Designing a Nanobody Against a HicB-Family Antitoxin

The target is the HicB-family antitoxin of a toxin-antitoxin system from Bacteroidota.

Target sequence: METLRYKGFVGSIEAELKDNTLYGKVLGLDAKTMITYEGSTLSELKKDFQNGVDDYIAHCKEHNIPLHKSYSGNFNIRIPSDLHAKIAATAQSAGLSLNAFIKDTLSKAVM

Starting nanobody, numbered sequentially rather than by an antibody scheme: QVQLVESGGGLVQPGRSLRLSCAASGYTITFVAMAWYRQAPGKQRELVASISRDGSPNYADSVKGRFTISRDNGKNTVYLQMNSLKPEDTAVYYCNVAGSDYWGQGTQVTVSS

Computed backbone of the complex, before any changes:
Amino acid sequence: METLRYKGFVGSIEAELKDNTLYGKVLGLDAKTMITYEGSTLSELKKDFQNGVDDYIAHCKEHNIPLHKSYSGNFNIRIPSDLHAKIAATAQSAGLSLNAFIKDTLSKAVM
Amino acid sequence: QVQLVESGGGLVQPGRSLRLSCAASGYTITFVAMAWYRQAPGKQRELVASISRDGSPNYADSVKGRFTISRDNGKNTVYLQMNSLKPEDTAVYYCNVAGSDYWGQGTQVTVSS
């Protein structure tokens, strides 16, 4: 899935075929925050995405709102026990803790 | 919880005016484009007007010159001023966060003698 990236923010790319327009929203924000953008071309869409992110950053700076406060970095997942055993063994082979291995893998998946 | 509540609909005679309001709660509209759609019985929902984050409006051809969309981010509210109403404007009007699945419940506008 293609995404837009700017200043650590990731945004979707969607098309409205009836109007030949592109649009999207910034992903991974808390439920109280949404940033949308639109354009007639990918270039315009990217520019509007960057403008929306910049406006949000400026708003947070003005009101002393932390940009990353919405996510602690801690969460729980549920996986099959077989998978758990495999990733634990793989991490050990790589000389990594389970957490470090998962963190590295997730980092590569979202780049 | 994200909610959009429309109000201001009613029964009016042709040529008259109505002002619709869409009050948002559970998030700020400051960083999003907002839109008004309408749906007449037996028809597909159609875009009436949209307004960008910076306040730039866009209108369907059928309402240009008669309808005005505006936003008041301080009140977390979007408005649709509908002038010179015609019977073909009869529909349920819905507020929407553009590009999302967030919709209001709608407000009925009926233009009839």
């Amino acid at each position: 899935m293609e995404t837009l990236r700017y200043k650590g923010f990731v945004g979707s790319i969607e098309a409205e075929l009836k109007d030949n327009t592109l649009y999207g929203k910034v992903l991974g924000l808390d439920a109280k925050t949404m940033i949308t953008y639109e354009g007639s071309t990918l270039s315009e869409l990217k520019k509007d995405f960057q403008n929306g992110v910049d406006d949000y950053i400026a708003h947070c700076k003005e009101h002393n709102i932390p940009l990353h406060k919405s996510y602690s970095g801690n969460f729980n997942i549920r996986i099959p026990s077989d998978l758990h055993a495999k990733i634990a063994a793989t991490a050990q082979s790589a000389g990594l803790s389970l957490n470090a291995f998962i963190k590295d893998t997730l980092s590569k998946a979202v780049m | 919880q994200v909610q959009l509540v429309e109000s201001g609909g009613g029964l009016v005679q042709p040529g008259r005016s109505l002002r619709l309001s869409c009050a948002a709660s559970g998030y700020t509209i400051t960083f999003v484009a907002m839109a008004w759609y309408r749906q007449a019985p037996g028809k597909q929902r159609e875009l009436v007007a949209s307004i960008s984050r910076d306040g730039s409006p866009n209108y369907a051809d059928s309402v240009k010159g008669r309808f005005t969309i505006s936003r008041d981010n301080g009140k977390n509210t979007v408005y649709l001023q509908m002038n010179s109403l015609k019977p073909e404007d009869t529909a349920v009007y819905y507020c929407n966060v553009a590009g999302s699945d967030y919709w209001g419940q709608g407000t009925q506008v009926t233009v009839s003698s």

All structures and changes in binding described here come from computation, not experiment.

Trial 1. Y27T and V32T, both in the binder's CDR1, are together predicted to strengthen binding. Tyr27 lies against target Lys32, whereas the smaller Thr27 hydrogen-bonds to the backbone of target Ala31 and Lys32 and also reaches Met34. Binder Val2 gains contact with target Ala31, while Thr32 keeps valine's contacts with target Met34 and Thr36. A short polar side chain may suit the loop's exposed backbone, though neither substitution is tested alone. Both enter the working design.

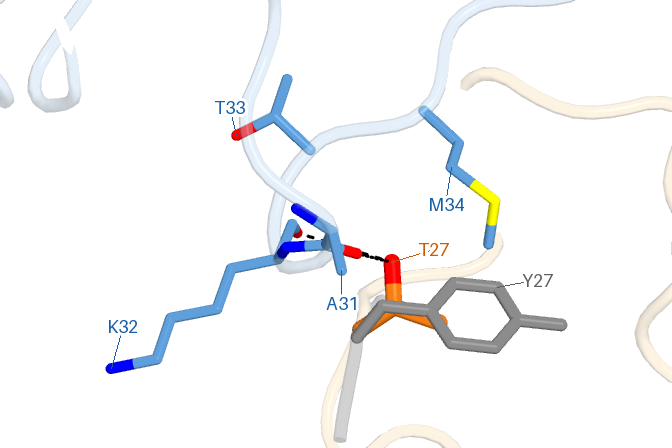
Y27T beside target Ala31, Lys32, Thr33 and Met34, with the old side chain gray, the new one orange and target residues blue. In every panel, a dashed line is a polar contact in that particular model; the text goes by what most predictions agree on, which may be fewer bonds.

Trial 2. With T32Y in CDR1 and R53Y in CDR2, the nanobody is far less likely to bind, by the model. In the working design, Arg53 forms a salt bridge with target Asp48 and hydrogen-bonds to the backbone of Thr36 and Asp48. Tyrosine removes that charge, and a ring at binder position 32 may crowd target Met34 and Thr36. The variant cannot be placed reliably, so these explanations are inferences. Neither substitution is kept.

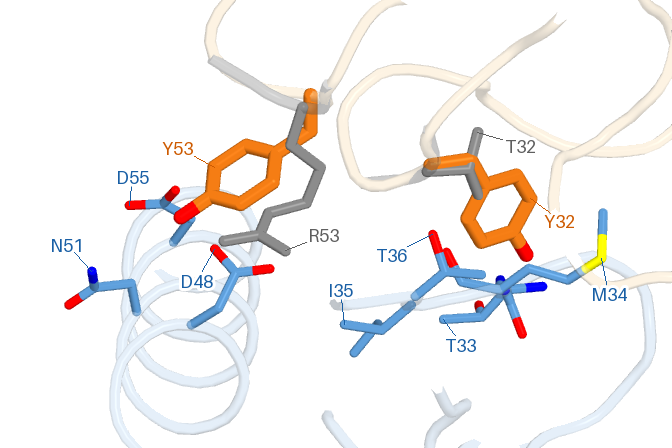
R53Y and T32Y laid onto the earlier design's pose, near target Met34, Thr36, Asp48 and Asp55.

Trial 3. T32P in CDR1 and A98M in CDR3 make a much poorer predicted binder. Before the change, binder Thr32 rests against target Met34 and Thr36, and Ala98 only grazes Thr36. Proline restricts the backbone and could distort CDR1 where it runs along the target, but no dependable pose emerges, and methionine may share the blame. The working design stands.

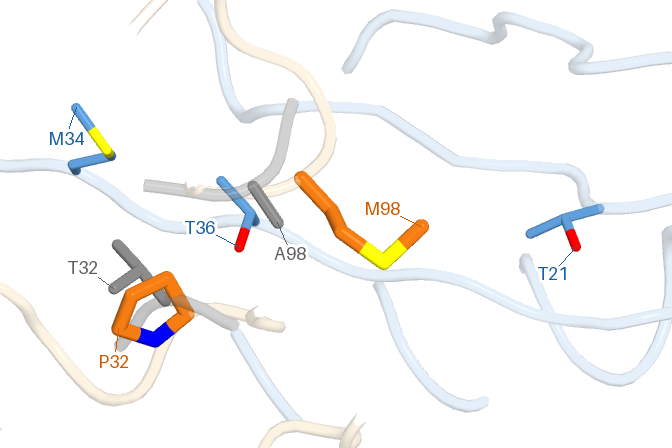
T32P and A98M with target Thr21, Met34 and Thr36.

Trial 4. The pair G26R in CDR1 and V97P in CDR3 is predicted to weaken binding. Arg26, like the glycine before it, hardly meets the target, and Pro97 retains valine's contact with target Met34. Binder Thr32 gains a hydrogen bond to that methionine's backbone, while binder Val2 loses touch with target Ala31. These small shifts do not clearly explain the result, and the pair is dropped.

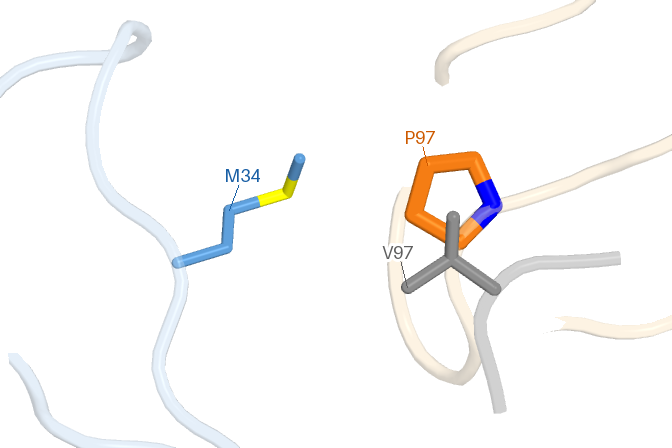
V97P next to target Met34.

Trial 5. T32V, which restores the starting residue, and A98K are together predicted to boost binding. Binder Val32 meets target Met34 and Thr36 just as threonine does. The clearer difference is in CDR3, where Ala98 only brushes target Thr36 but the long, positive Lys98 forms a salt bridge with Glu38 on the same strand. That charge pairing is a plausible source of the gain, although it is not isolated. Both substitutions are carried forward.

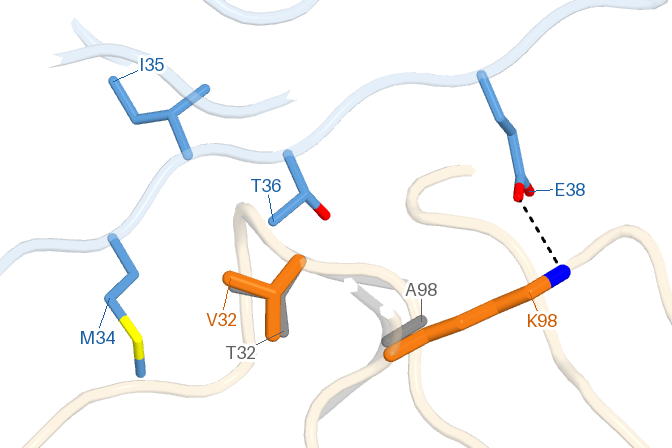
T32V and A98K with target Met34, Ile35, Thr36 and Glu38.

Trial 6. S100Q alone, in CDR3, gives a better predicted binder. Ser100 has no lasting contact with the target, whereas Gln100 lies against target Lys25 and Thr36, both in strands. Glutamine's extra length probably spans a gap that serine cannot, and its amide is compatible with these polar neighbors. Gln100 joins the working design.

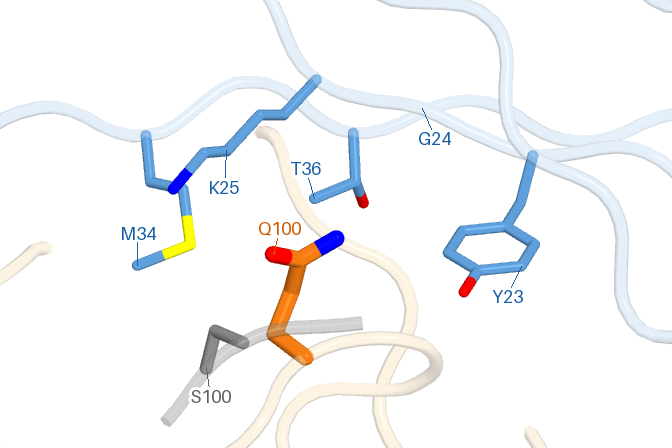
S100Q with target Tyr23, Gly24, Lys25, Met34 and Thr36.

Trial 7. The single substitution R53D is predicted to diminish binding sharply. Binder Arg53 pairs with target Asp48, bonds to the target backbone and lies against Gly52. Aspartate is much shorter and would bring a negative charge toward a helix that already carries Asp48 and Asp55. The model finds no convincing arrangement for the complex, consistent with repulsion replacing attraction. Arg53 stays.

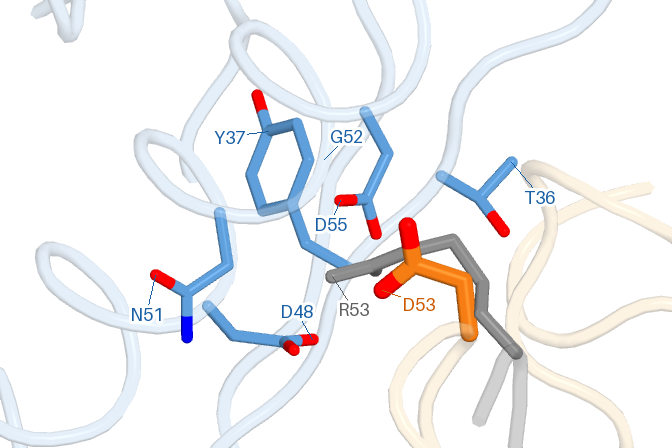
R53D with target Thr36, Tyr37, Asp48, Asn51, Gly52 and Asp55.

Trial 8. A variant carrying F31L in CDR1 and G99S in CDR3 is predicted to bind worse. Binder Phe31 nestles against target Ile35 and the helix residues Asp55, Tyr56 and His59. Leu31 preserves the backbone-to-backbone hydrogen bond with target Thr36 and most of this packing, but no longer reaches His59. Ser99 makes firmer contact with target Tyr23 than glycine does. The smaller side chain at 31 may cover its site less well, though the two effects cannot be separated. Neither is retained.

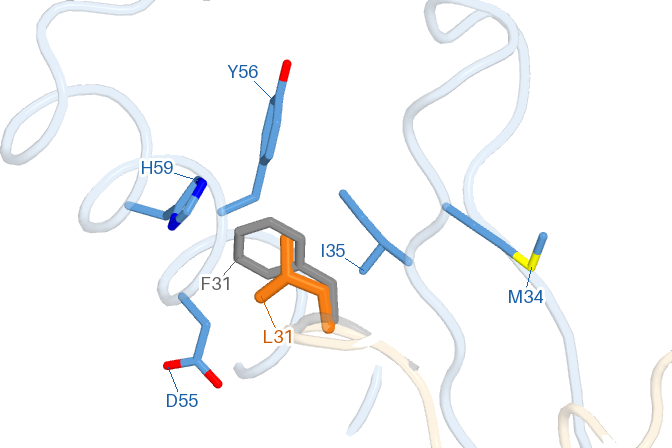
F31L with target Met34, Ile35, Asp55, Tyr56 and His59.

Trial 9. Combining T27I and F31I in CDR1 leaves the nanobody much less likely to bind, by the model. Isoleucine lacks the hydroxyl with which binder Thr27 can bond to the backbone of target Lys32. At position 31, it replaces a broad ring with a side chain that branches close to the backbone and may fit poorly against target Tyr56 and His59. With no trustworthy pose, either could be responsible. The working design is unchanged.

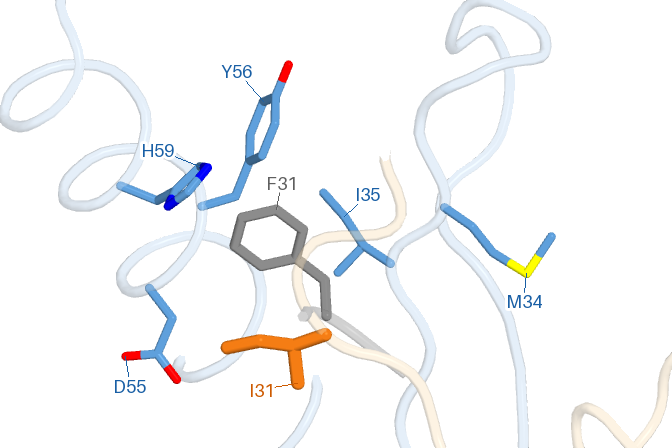
F31I with target Met34, Ile35, Asp55, Tyr56 and His59.

Trial 10. R53N together with G99M is predicted to weaken binding. Binder Asn53 hydrogen-bonds to target Asp48 and Asn51 and to the backbone of Thr36, Asp48 and Gly52, but it cannot form arginine's salt bridge. Met99 settles against target Tyr23, binder Ala33 gains contact with target Tyr37 and Glu38, and framework Leu47 meets target Asp19. Added contacts thus need not improve a prediction, and here they may fail to offset the loss of arginine. The variant is set aside.

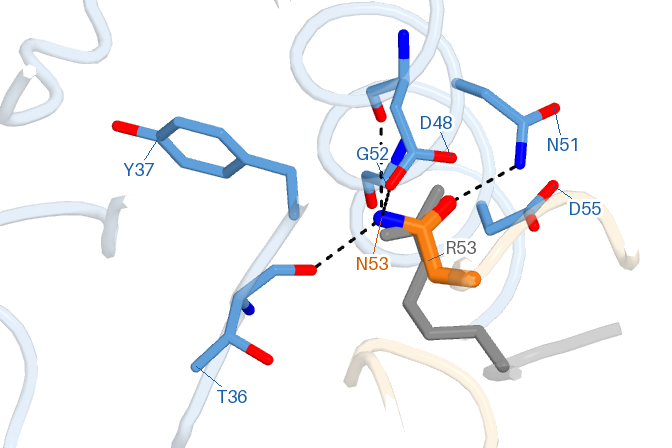
R53N with target Thr36, Tyr37, Asp48, Asn51, Gly52 and Asp55.

Trial 11. V32L and K98P yield a poorer predicted binder. Binder Leu32 touches the same target residues as valine, Met34 and Thr36. Pro98 leans on target Tyr23 but gives up lysine's packing and salt bridge with Glu38. This fits the idea that the charge pair is useful, although proline's rigidity or leucine's bulk could also matter. Val32 and Lys98 remain.

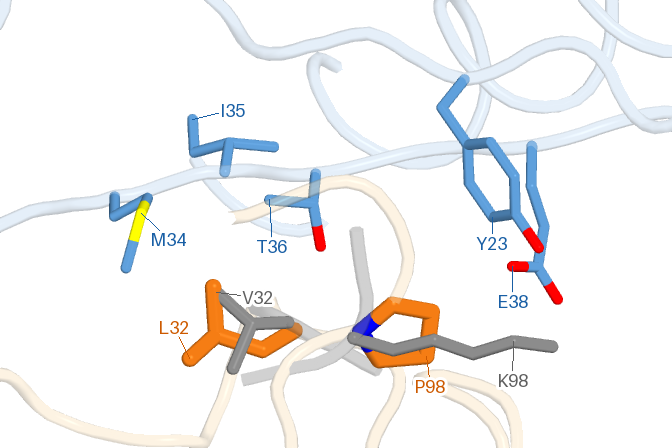
V32L and K98P with target Tyr23, Met34, Ile35, Thr36 and Glu38.

Trial 12. With R53S as its only substitution, the nanobody is predicted to bind far worse. Serine makes no persistent contact with the target, so the salt bridge to Asp48, the backbone hydrogen bonds and the packing against Gly52 all disappear. Because serine brings no opposing charge, the result suggests that arginine contributes a great deal in its own right. The working design keeps it.

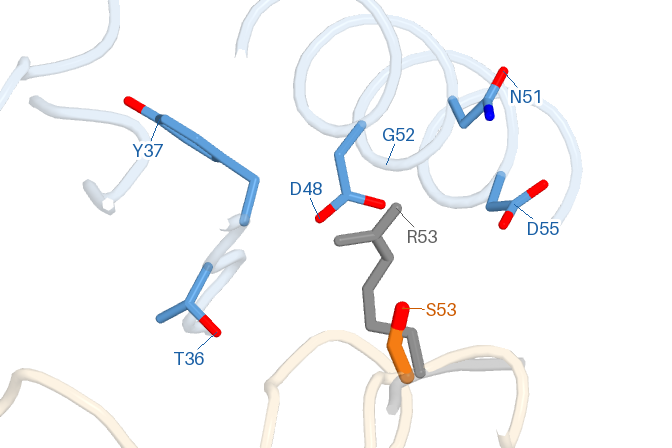
R53S with target Thr36, Tyr37, Asp48, Asn51, Gly52 and Asp55.

Trial 13. R53Y, now paired with Y102N in CDR3, is predicted to diminish binding greatly. Tyr53 lies along the target helix, hydrogen-bonding to Asp55 and the backbone of Asn51 and Gly52, but has no charge to offer Asp48. Asn102 loses tyrosine's contact with target Met34, and binder Thr27 loses its bond to target Lys32. Gains elsewhere, including a hydrogen bond from binder Lys98 to target Thr21, apparently do not compensate. Both substitutions are discarded.

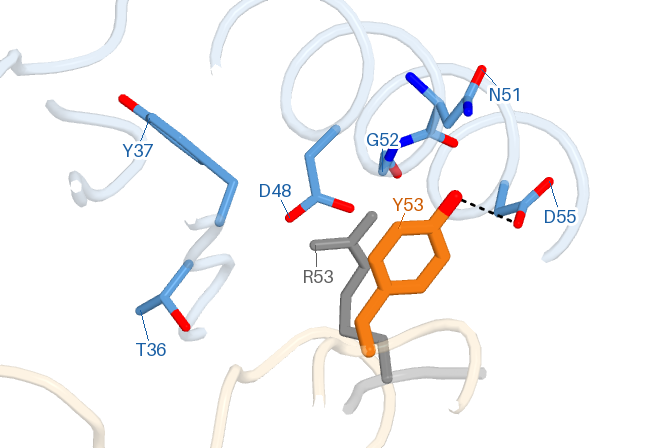
R53Y with target Thr36, Tyr37, Asp48, Asn51, Gly52 and Asp55.

Trial 14. After G26S and V32Y in CDR1, the nanobody is less likely to bind, by the model. Ser26 stays clear of the target, while Tyr32 keeps valine's contact with target Met34 but loses Thr36. The binder shifts, making new contacts with target Asp19, Tyr37 and Glu38, but its Thr27 and Arg53 lose their hydrogen bonds to the target backbone. The large ring may be displacing CDR1 from its seat. The pair is not adopted.

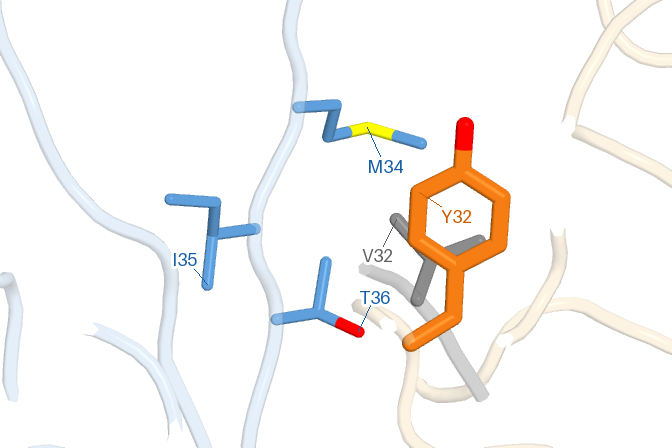
V32Y with target Met34, Ile35 and Thr36.

Trial 15. G26S, this time with A33G in CDR1, is predicted to strengthen binding. Ser26 only skims target Ala31 and Lys32, and Gly33 keeps alanine's backbone hydrogen bond to target Thr36. The differences appear nearby: binder Thr27 moves its hydrogen bond from the backbone of target Lys32 to that of Ala31 and gains contact with Thr33, while binder Thr28 pairs backbone to backbone with target Lys32. Moving the flexible glycine may let CDR1 settle better, but neither substitution can be credited alone. Both enter the working design.

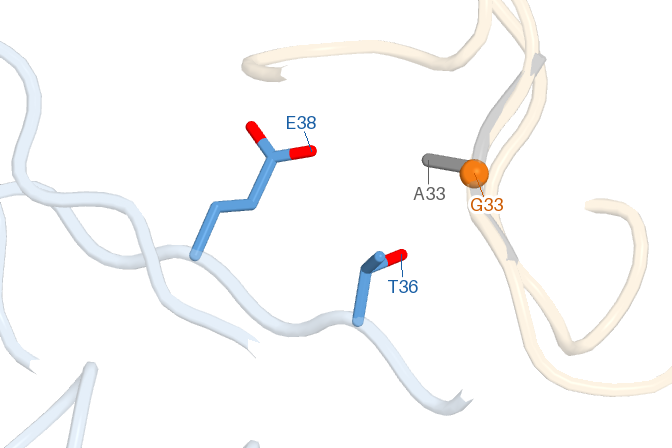
A33G with target Thr36 and Glu38.

Trial 16. R53K with G99I produces a far poorer predicted binder. In the working design, Arg53 now forms salt bridges with both target Asp48 and Asp55. Lysine keeps the Asp48 bridge and the bond to the Thr36 backbone, but loses Asp55, Gly52 and the bond to the Asp48 backbone. Ile99 presses against target Tyr23 and Glu38, while binder Lys98 and Gln100 lose contact with target Tyr23 and Lys25, respectively. Lysine may be unable to match arginine's broad charged group, and isoleucine may crowd CDR3. Neither is carried forward.

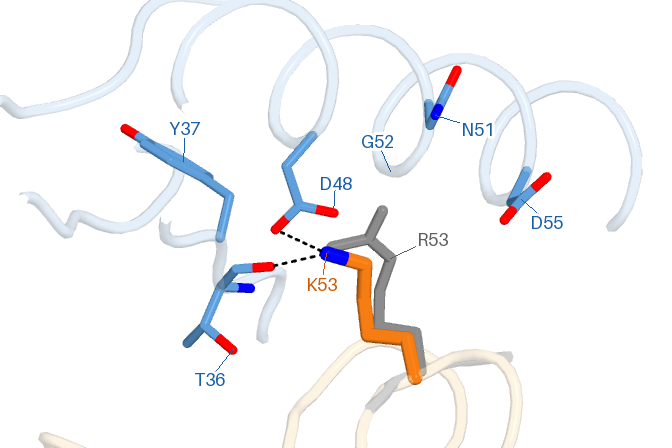
R53K with target Thr36, Tyr37, Asp48, Asn51, Gly52 and Asp55.

Trial 17. S26T and F31V are together predicted to weaken binding severely. Thr26 remains at the edge of the interface. Val31 holds its backbone bond to target Thr36 and its contact with Asp55, but loses Ile35, Tyr56 and His59, suggesting that it is too small for this site. Binder Thr27 also loses its contacts with target Ala31, Lys32 and Thr33, while binder Val2 and Val97 gain contact with target Met34. The working design stays as it is.

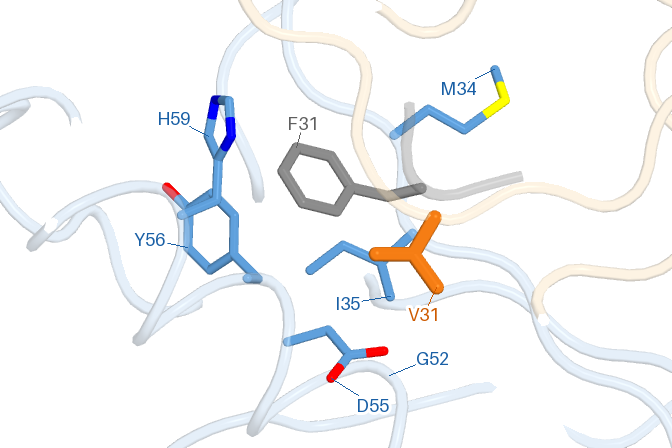
F31V with target Met34, Ile35, Gly52, Asp55, Tyr56 and His59.

The best design overall comes from trial 15 and differs from the start by G26S, Y27T, A33G, A98K and S100Q. It is predicted to bind far better than the starting nanobody, and its interface is modelled with confidence.

Final sequence: QVQLVESGGGLVQPGRSLRLSCAASSTTITFVGMAWYRQAPGKQRELVASISRDGSPNYADSVKGRFTISRDNGKNTVYLQMNSLKPEDTAVYYCNVKGQDYWGQGTQVTVSS

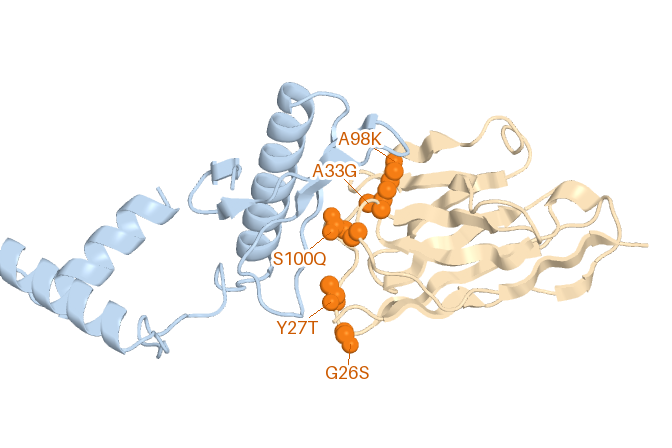
The final complex, with the target pale blue, the binder pale orange and the side chains that differ from the start as orange spheres.

Against this target, the predictions most clearly favor arginine at binder position 53, where its length and charge serve target Asp48 and Asp55 and it also bonds to the backbone. They favor phenylalanine at 31, against target Ile35, Tyr56 and His59, although its smaller replacements are tested only alongside other substitutions.

The rest of CDR1 appears to need compact residues that follow the target's backbone. The favored arrangement has threonine at 27 and the backbone of Thr28 bonding to the target's Ala31–Lys32 loop, valine at 32 against target Met34 and Thr36, and glycine at 33, which arrives together with serine at 26. In CDR3, the predictions favor longer side chains: lysine at 98 for target Glu38, glutamine at 100 for Lys25 and Thr36, and tyrosine at 102, which lies against Met34 and hydrogen-bonds to Lys25 in the final model.

The predictions argue most firmly against an acidic or small side chain at binder position 53. On the weaker evidence of paired substitutions, they also disfavor its other tested replacements, aliphatic residues at 31, bulky residues at 32, proline at 32, 97 or 98, and replacing Gly99. Extra contacts do not appear to repay the loss of the charge pairs and backbone hydrogen bonds that hold the modelled nanobody in place.